# Reshaping a nanobody against a Pontibacter receiver domain

The starting design was a 119-residue nanobody set against helices and a strand of its target, a response regulator receiver domain-containing protein from Pontibacter. Every structure and binding outcome described here was computed, not measured.

Target: MNKLTNILLVDDDPIANYVNKTLLEKIDGVEQVTTAPNGKVALQLLEQQTSPNNTPDLILLDINMPVMNGIEFMQAYKELAIEGKETIKVIILTTSNHPRDLACFTDLPIAGFLNKPLTSGKISGLLDEHFPA

Starting binder: QVKLQESGGGLVQPGESLTLSCAVSVRRGFIFQMGWYRQAPGKQREMVASIESYDGADYLDSVKGRFTVSRDNTKNTVKLQMNSLKPEDTAIYYCNAEIIARGRVEEYWGQGTQVTVSS

Predicted starting complex, target first:
Amino acid sequence: MNKLTNILLVDDDPIANYVNKTLLEKIDGVEQVTTAPNGKVALQLLEQQTSPNNTPDLILLDINMPVMNGIEFMQAYKELAIEGKETIKVIILTTSNHPRDLACFTDLPIAGFLNKPLTSGKISGLLDEHFPA
Amino acid sequence: QVKLQESGGGLVQPGESLTLSCAVSVRRGFIFQMGWYRQAPGKQREMVASIESYDGADYLDSVKGRFTVSRDNTKNTVKLQMNSLKPEDTAIYYCNAEIIARGRVEEYWGQGTQVTVSS
């Protein structure tokens, strides 16, 4: 099982990015939390990875973003050829109480869905499932 | 296809505890929400506890502080720890899951397990 070392946080809200980055940096073993304000920047960061050591272990992806939203990102990500892609866990961040809005992701390479806000309890559950000790 | 298998019900005395467990068998899909409902004789089914993908539990007001829902996503299991049981908690308890698969959201129910708290 892969350890959680590198996290890519994709969200257009700079306050959410700051708060969530601070929380994620408290996870034992996490060395880097990189933020991207939309899907286009997130794809550019992934395409710049020339070594599997720099590939994120976890992508936390917001849905509603300017330039390239979360659905558009996942569609492009599906076609992206980078080393280590199959080990990357992509978790969709959602505010919806109506899971029907999430059905469009079922054919995309995601690992799960997480209702905002990000909390220590939700982080623990995510680690237990995707990054077990 | 999708199966929900419940266990842990029974007869207890007031103040005692029970743990209900439900295992969800699903081949493909994401279990978005899991939870427990109950139905007492002559009453409507009511939500007791629900839990989102990684946490985010919600509870019926009358069980807050006494009941705790948890889920283990590696085993697709939801549990309900019921402490300080009261005769009013007597009901059939049903496991429930919302699963997102094949472009759809579907709701599934267990067959129910009886919890009886003697008076």

Numbering is sequential along each chain rather than by an antibody scheme. The binder's F30 and F32 in CDR1 and I100 in CDR3 gathered around target F113. From CDR2, Y54 lay against target L114, G125 and L126, while framework N73 hydrogen-bonded to target E129. Each mutant was built on and compared with the baseline, the best design up to that point.

## 1. F32G/E52P/E98Y/R104G

F32 rested on target P99, L102 and F113, and E52 bonded to target N115 and K122. E98 and R104 only grazed the target.

This mutant's predicted affinity was far lower than the baseline's, and no reliable pose emerged. Losing an aromatic ring and two polar links may have hurt, but the four swaps cannot be separated.

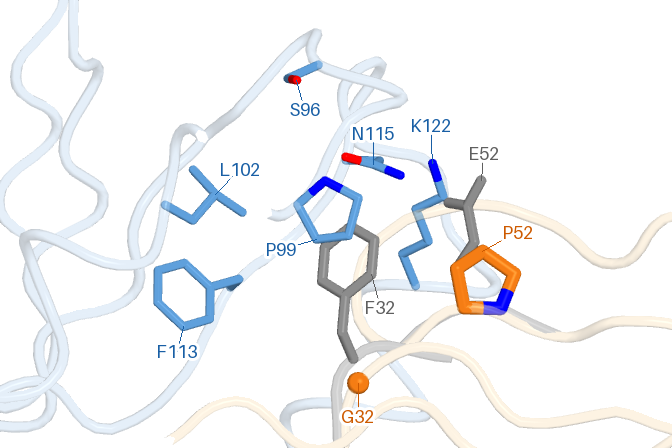
F32G/E52P overlaid on the earlier pose near target F113, N115 and K122, with old side chains gray, new ones orange and target residues blue. These views use one predicted model apiece and draw its polar contacts as dashes; the text follows the consensus of the predictions, so the two can differ.

## 2. F30W/Y54I/R102M/V105I

F30 covered target I110 through F113, and Y54 supplemented its broad packing with a hydrogen bond to target H130. R102 brushed target T106, and V105 met target P99 and R100.

With these swaps introduced, computed affinity fell sharply, and the binder could not be placed with confidence. Isoleucine lacks tyrosine's ring and hydroxyl, making Y54I one plausible cause.

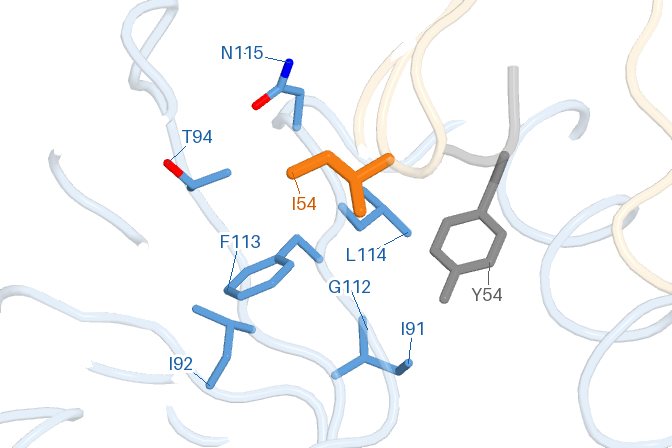
Y54I overlaid on the earlier pose near target I91 and L114.

## 3. F30R

F30 lay across target I110, A111, G112 and F113.

Under F30R, modelled affinity moved downward, leaving the pose uncertain. This uncharged stretch probably offered arginine little compensation for shedding water.

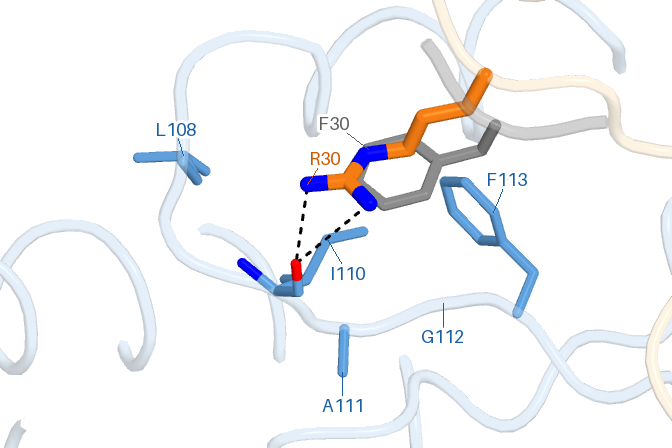
F30R beside target I110, A111, G112 and F113.

## 4. F32E/D55T/R102G/V105L

F32 and V105 both touched target P99, D55 leaned on target G121 and K122, and R102 skimmed target T106.

When these swaps went in, predicted affinity dropped steeply, with no dependable pose. A carboxylate facing nonpolar target L102 and F113 could be costly, though F32E was not tested alone.

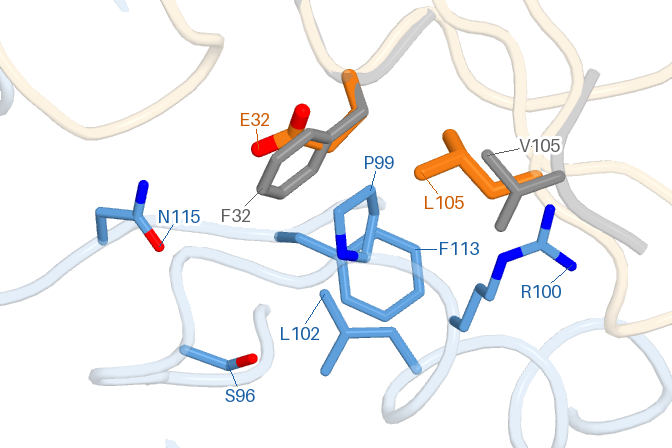
F32E/V105L overlaid on the earlier pose near target P99, R100, L102 and F113.

## 5. F32G/D55E/G56R/G103R

F32 contacted the target's F113 patch, while D55 and, faintly, G56 touched target K122. The G103 backbone hydrogen-bonded to target T106.

Relative to the baseline, the modelled interaction was much weaker, and its geometry was unresolved. Stripping away the side chain at position 32 was again a suspect, although the other swaps may have contributed.

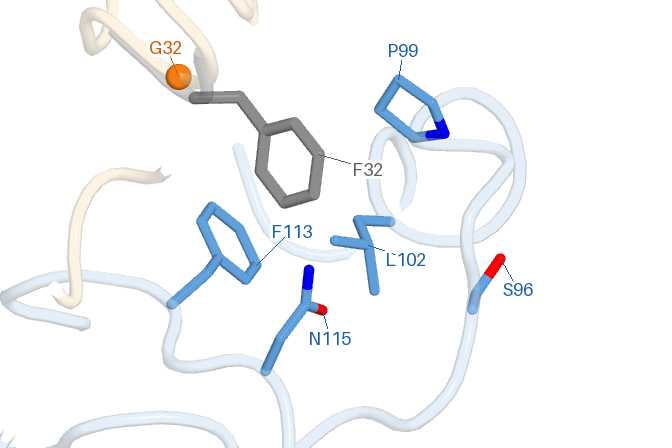
F32G overlaid on the earlier pose near target P99, L102 and F113.

## 6. G56L

G56, in CDR2, made only glancing contact with target K122.

Under G56L, the interface was predicted to weaken. There was no trustworthy pose to explain why, but a bulky leucine may have fitted this part of the loop poorly.

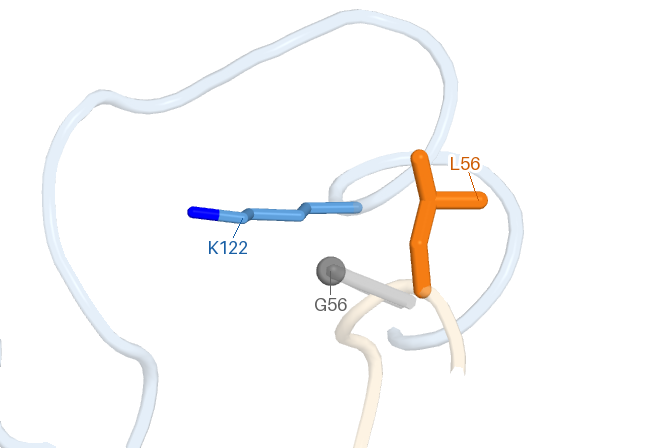
G56L beside target K122.

## 7. V105Y

V105, in CDR3, sat against target P99 and R100.

The mutant's computed affinity was similar to the baseline's, and the swap was not kept. Tyrosine touched the same two residues, suggesting there was room for a ring but little to gain from it.

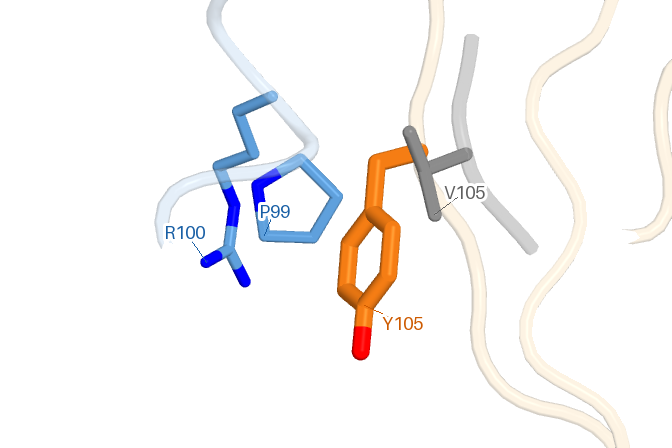
V105Y beside target P99 and R100.

## 8. F32M

The F32 ring spanned target P99, L102 and F113.

With F32M introduced, predicted affinity rose, and this mutant became the baseline. Methionine touched only target F113, and other contacts disappeared, including the hydrogen bond from E52 to target N115. Those losses do not explain the gain; perhaps a flexible, still nonpolar side chain settled more comfortably.

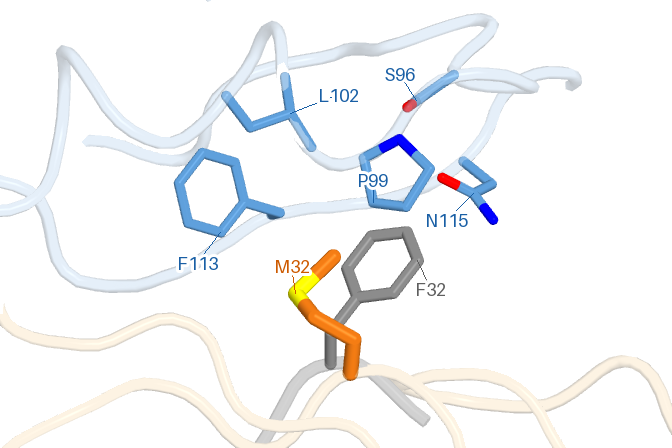
F32M near target P99, L102 and F113.

## 9. I100L

In the new baseline, I100 rested on L102, A103 and T106 of a target helix.

Under I100L, expected affinity declined. Leucine reached target F113 but left target A103, and the G103 backbone lost its hydrogen bond to target T106. Moving the side chain's branch point may have shifted CDR3 in this sequence context.

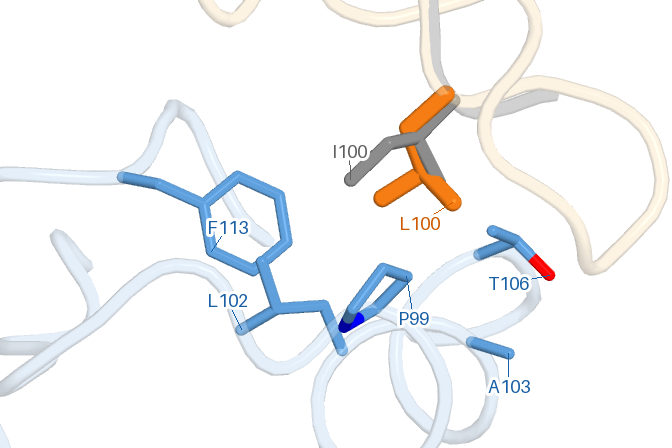
I100L among target L102, A103, T106 and F113.

## 10. I100L/G103R/V105Y/E106Y

I100 and the G103 backbone engaged the target helix around T106, and V105 touched target P99 and R100. E106 had no lasting contact.

When these swaps went in together, modelled affinity rose, and all four were carried forward. L100 touched target L102, A103, T106 and F113. R103 preserved the backbone bond, met target A103 and formed a salt bridge with target D107. Y105 lay on target P99, while Y106 found no steady partner.

Since I100L alone had hurt and V105Y had been neutral on an earlier baseline, the new charge pair is an attractive explanation, though no mutant isolated it.

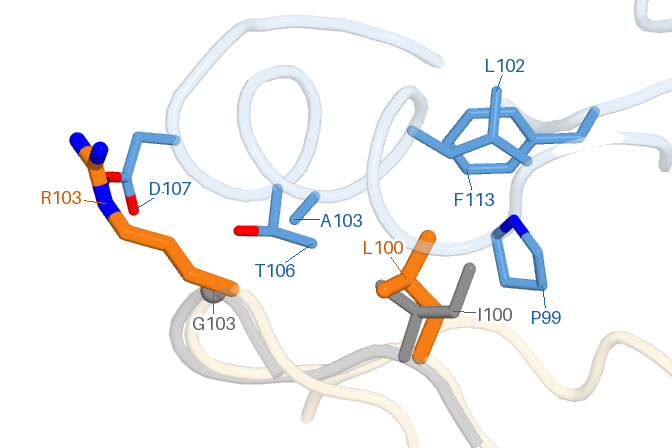
I100L/G103R near target A103, T106, D107 and F113.

## 11. S53R

S53, in CDR2, hydrogen-bonded to the backbone of target F113.

Relative to the baseline, S53R weakened the predicted interaction. Arginine formed a salt bridge with target E129, which also gained a hydrogen bond from Y54. However, serine's bond vanished, F30 left target A111, and E52 lost its contacts with target N115 and K122. The new links apparently did not repay those losses.

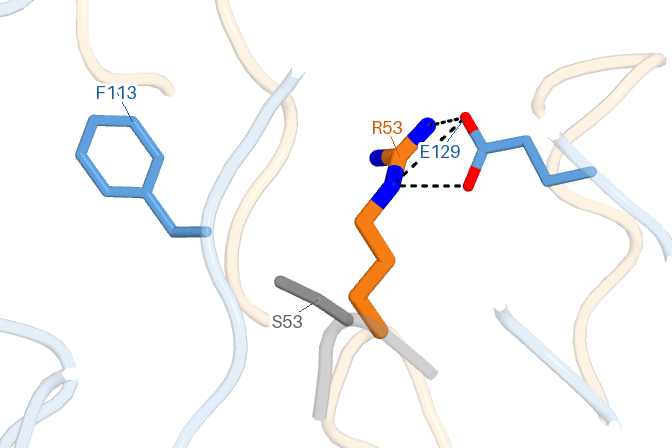
S53R near target F113 and E129.

## 12. Y105R

The Y105 side chain rested on target P99.

Under Y105R, the computed interface became far weaker, with no credible pose. Valine and tyrosine had both offered the proline a nonpolar surface, whereas arginine may have packed poorly and been repelled by target R100.

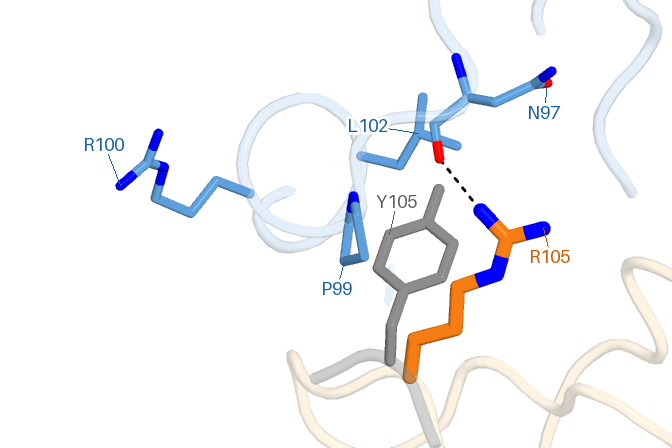
Y105R near target P99 and R100.

## 13. S53R/G56P/A57P/E98Q

S53 still bonded to the target F113 backbone, while G56, A57 and E98 had no persistent target contacts.

This mutant's predicted affinity was higher, making it the baseline. R53 only brushed target F113, and the other new residues made no steady contact. F30 and E52 lost the same contacts as with S53R alone, and Y54 again bonded to target E129. This time, though, F30 also reached target T106, and D55 hydrogen-bonded to target N115.

Prolines restrict the backbone and may have shaped CDR2 favorably, as leucine at position 56 might not. Still, the credit belongs to the combination.

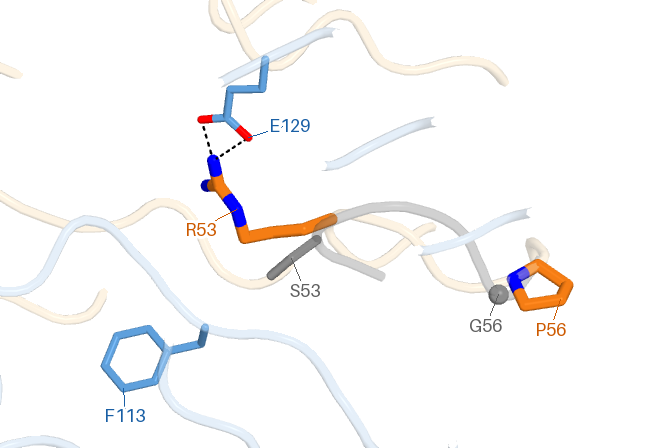
S53R/G56P shown with target F113 and E129.

## 14. Q33I

Q33, next to M32 in CDR1, had no stable contact with the target.

With Q33I introduced, computed affinity rose, and the swap joined the baseline. Isoleucine made no stable contact either, so the contacts offer no explanation. It may have steadied the binder's own structure.

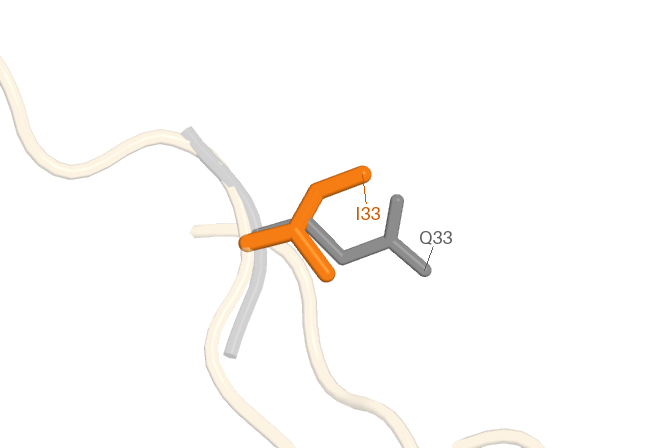
Q33I, with no target residue close enough to draw.

## 15. L100W

L100 nestled among target L102, A103, T106 and F113.

Under L100W, modelled affinity moved far downward, and leucine stayed. No reliable pose was found. Tryptophan was probably too large for a site that had accommodated isoleucine and leucine.

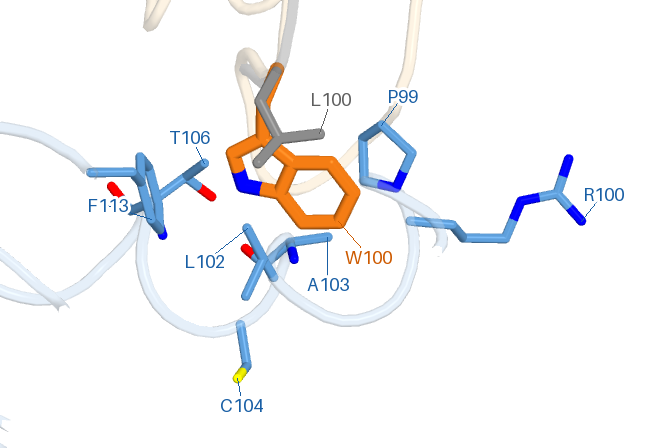
L100W overlaid on the earlier pose near target L102, A103, T106 and F113.

## The resulting design

The best design was mutant 14, carrying F32M/Q33I/S53R/G56P/A57P/E98Q/I100L/G103R/V105Y/E106Y. It was predicted to bind far better than the starting design, with a confidently modelled interface.

Final binder: QVKLQESGGGLVQPGESLTLSCAVSVRRGFIMIMGWYRQAPGKQREMVASIERYDPPDYLDSVKGRFTVSRDNTKNTVKLQMNSLKPEDTAIYYCNAQILARRRYYEYWGQGTQVTVSS

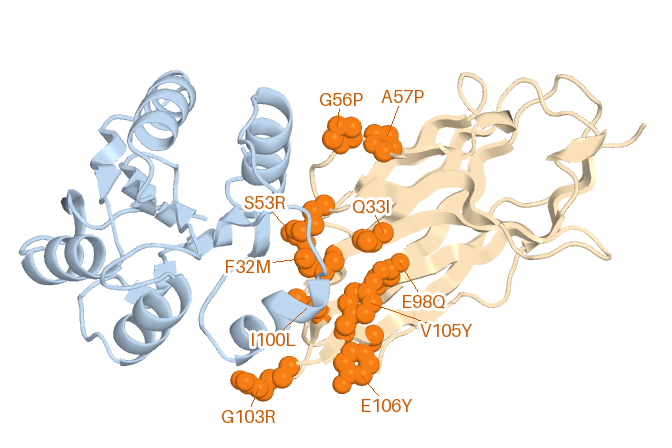
The whole final complex, with the target pale blue, the binder pale orange and side chains that differ from the start as orange spheres.

## What this target wants

The predictions favored nonpolar side chains around target F113: phenylalanine at binder position 30, methionine over phenylalanine at 32, and a medium-sized aliphatic residue at 100. Either valine or tyrosine at 105 suited target P99. Y54 supplied broad packing from CDR2, although it was never swapped alone.

Polar links surrounded this core in the final model. R103 formed a salt bridge with target D107 and kept its backbone bond to target T106. R53 bonded to the target F113 backbone and joined Y54 and N73 at target E129. E52 and D55 bonded to target N115, with D55 also pairing with target K122. Away from direct contact, the predictions preferred isoleucine to glutamine at 33.

They argued against arginine at binder positions 30 and 105, leucine at 56 and tryptophan at 100, and less conclusively against glycine or glutamate at 32. I100L and S53R were favored only within their combinations, so each is best carried with its accompanying swaps.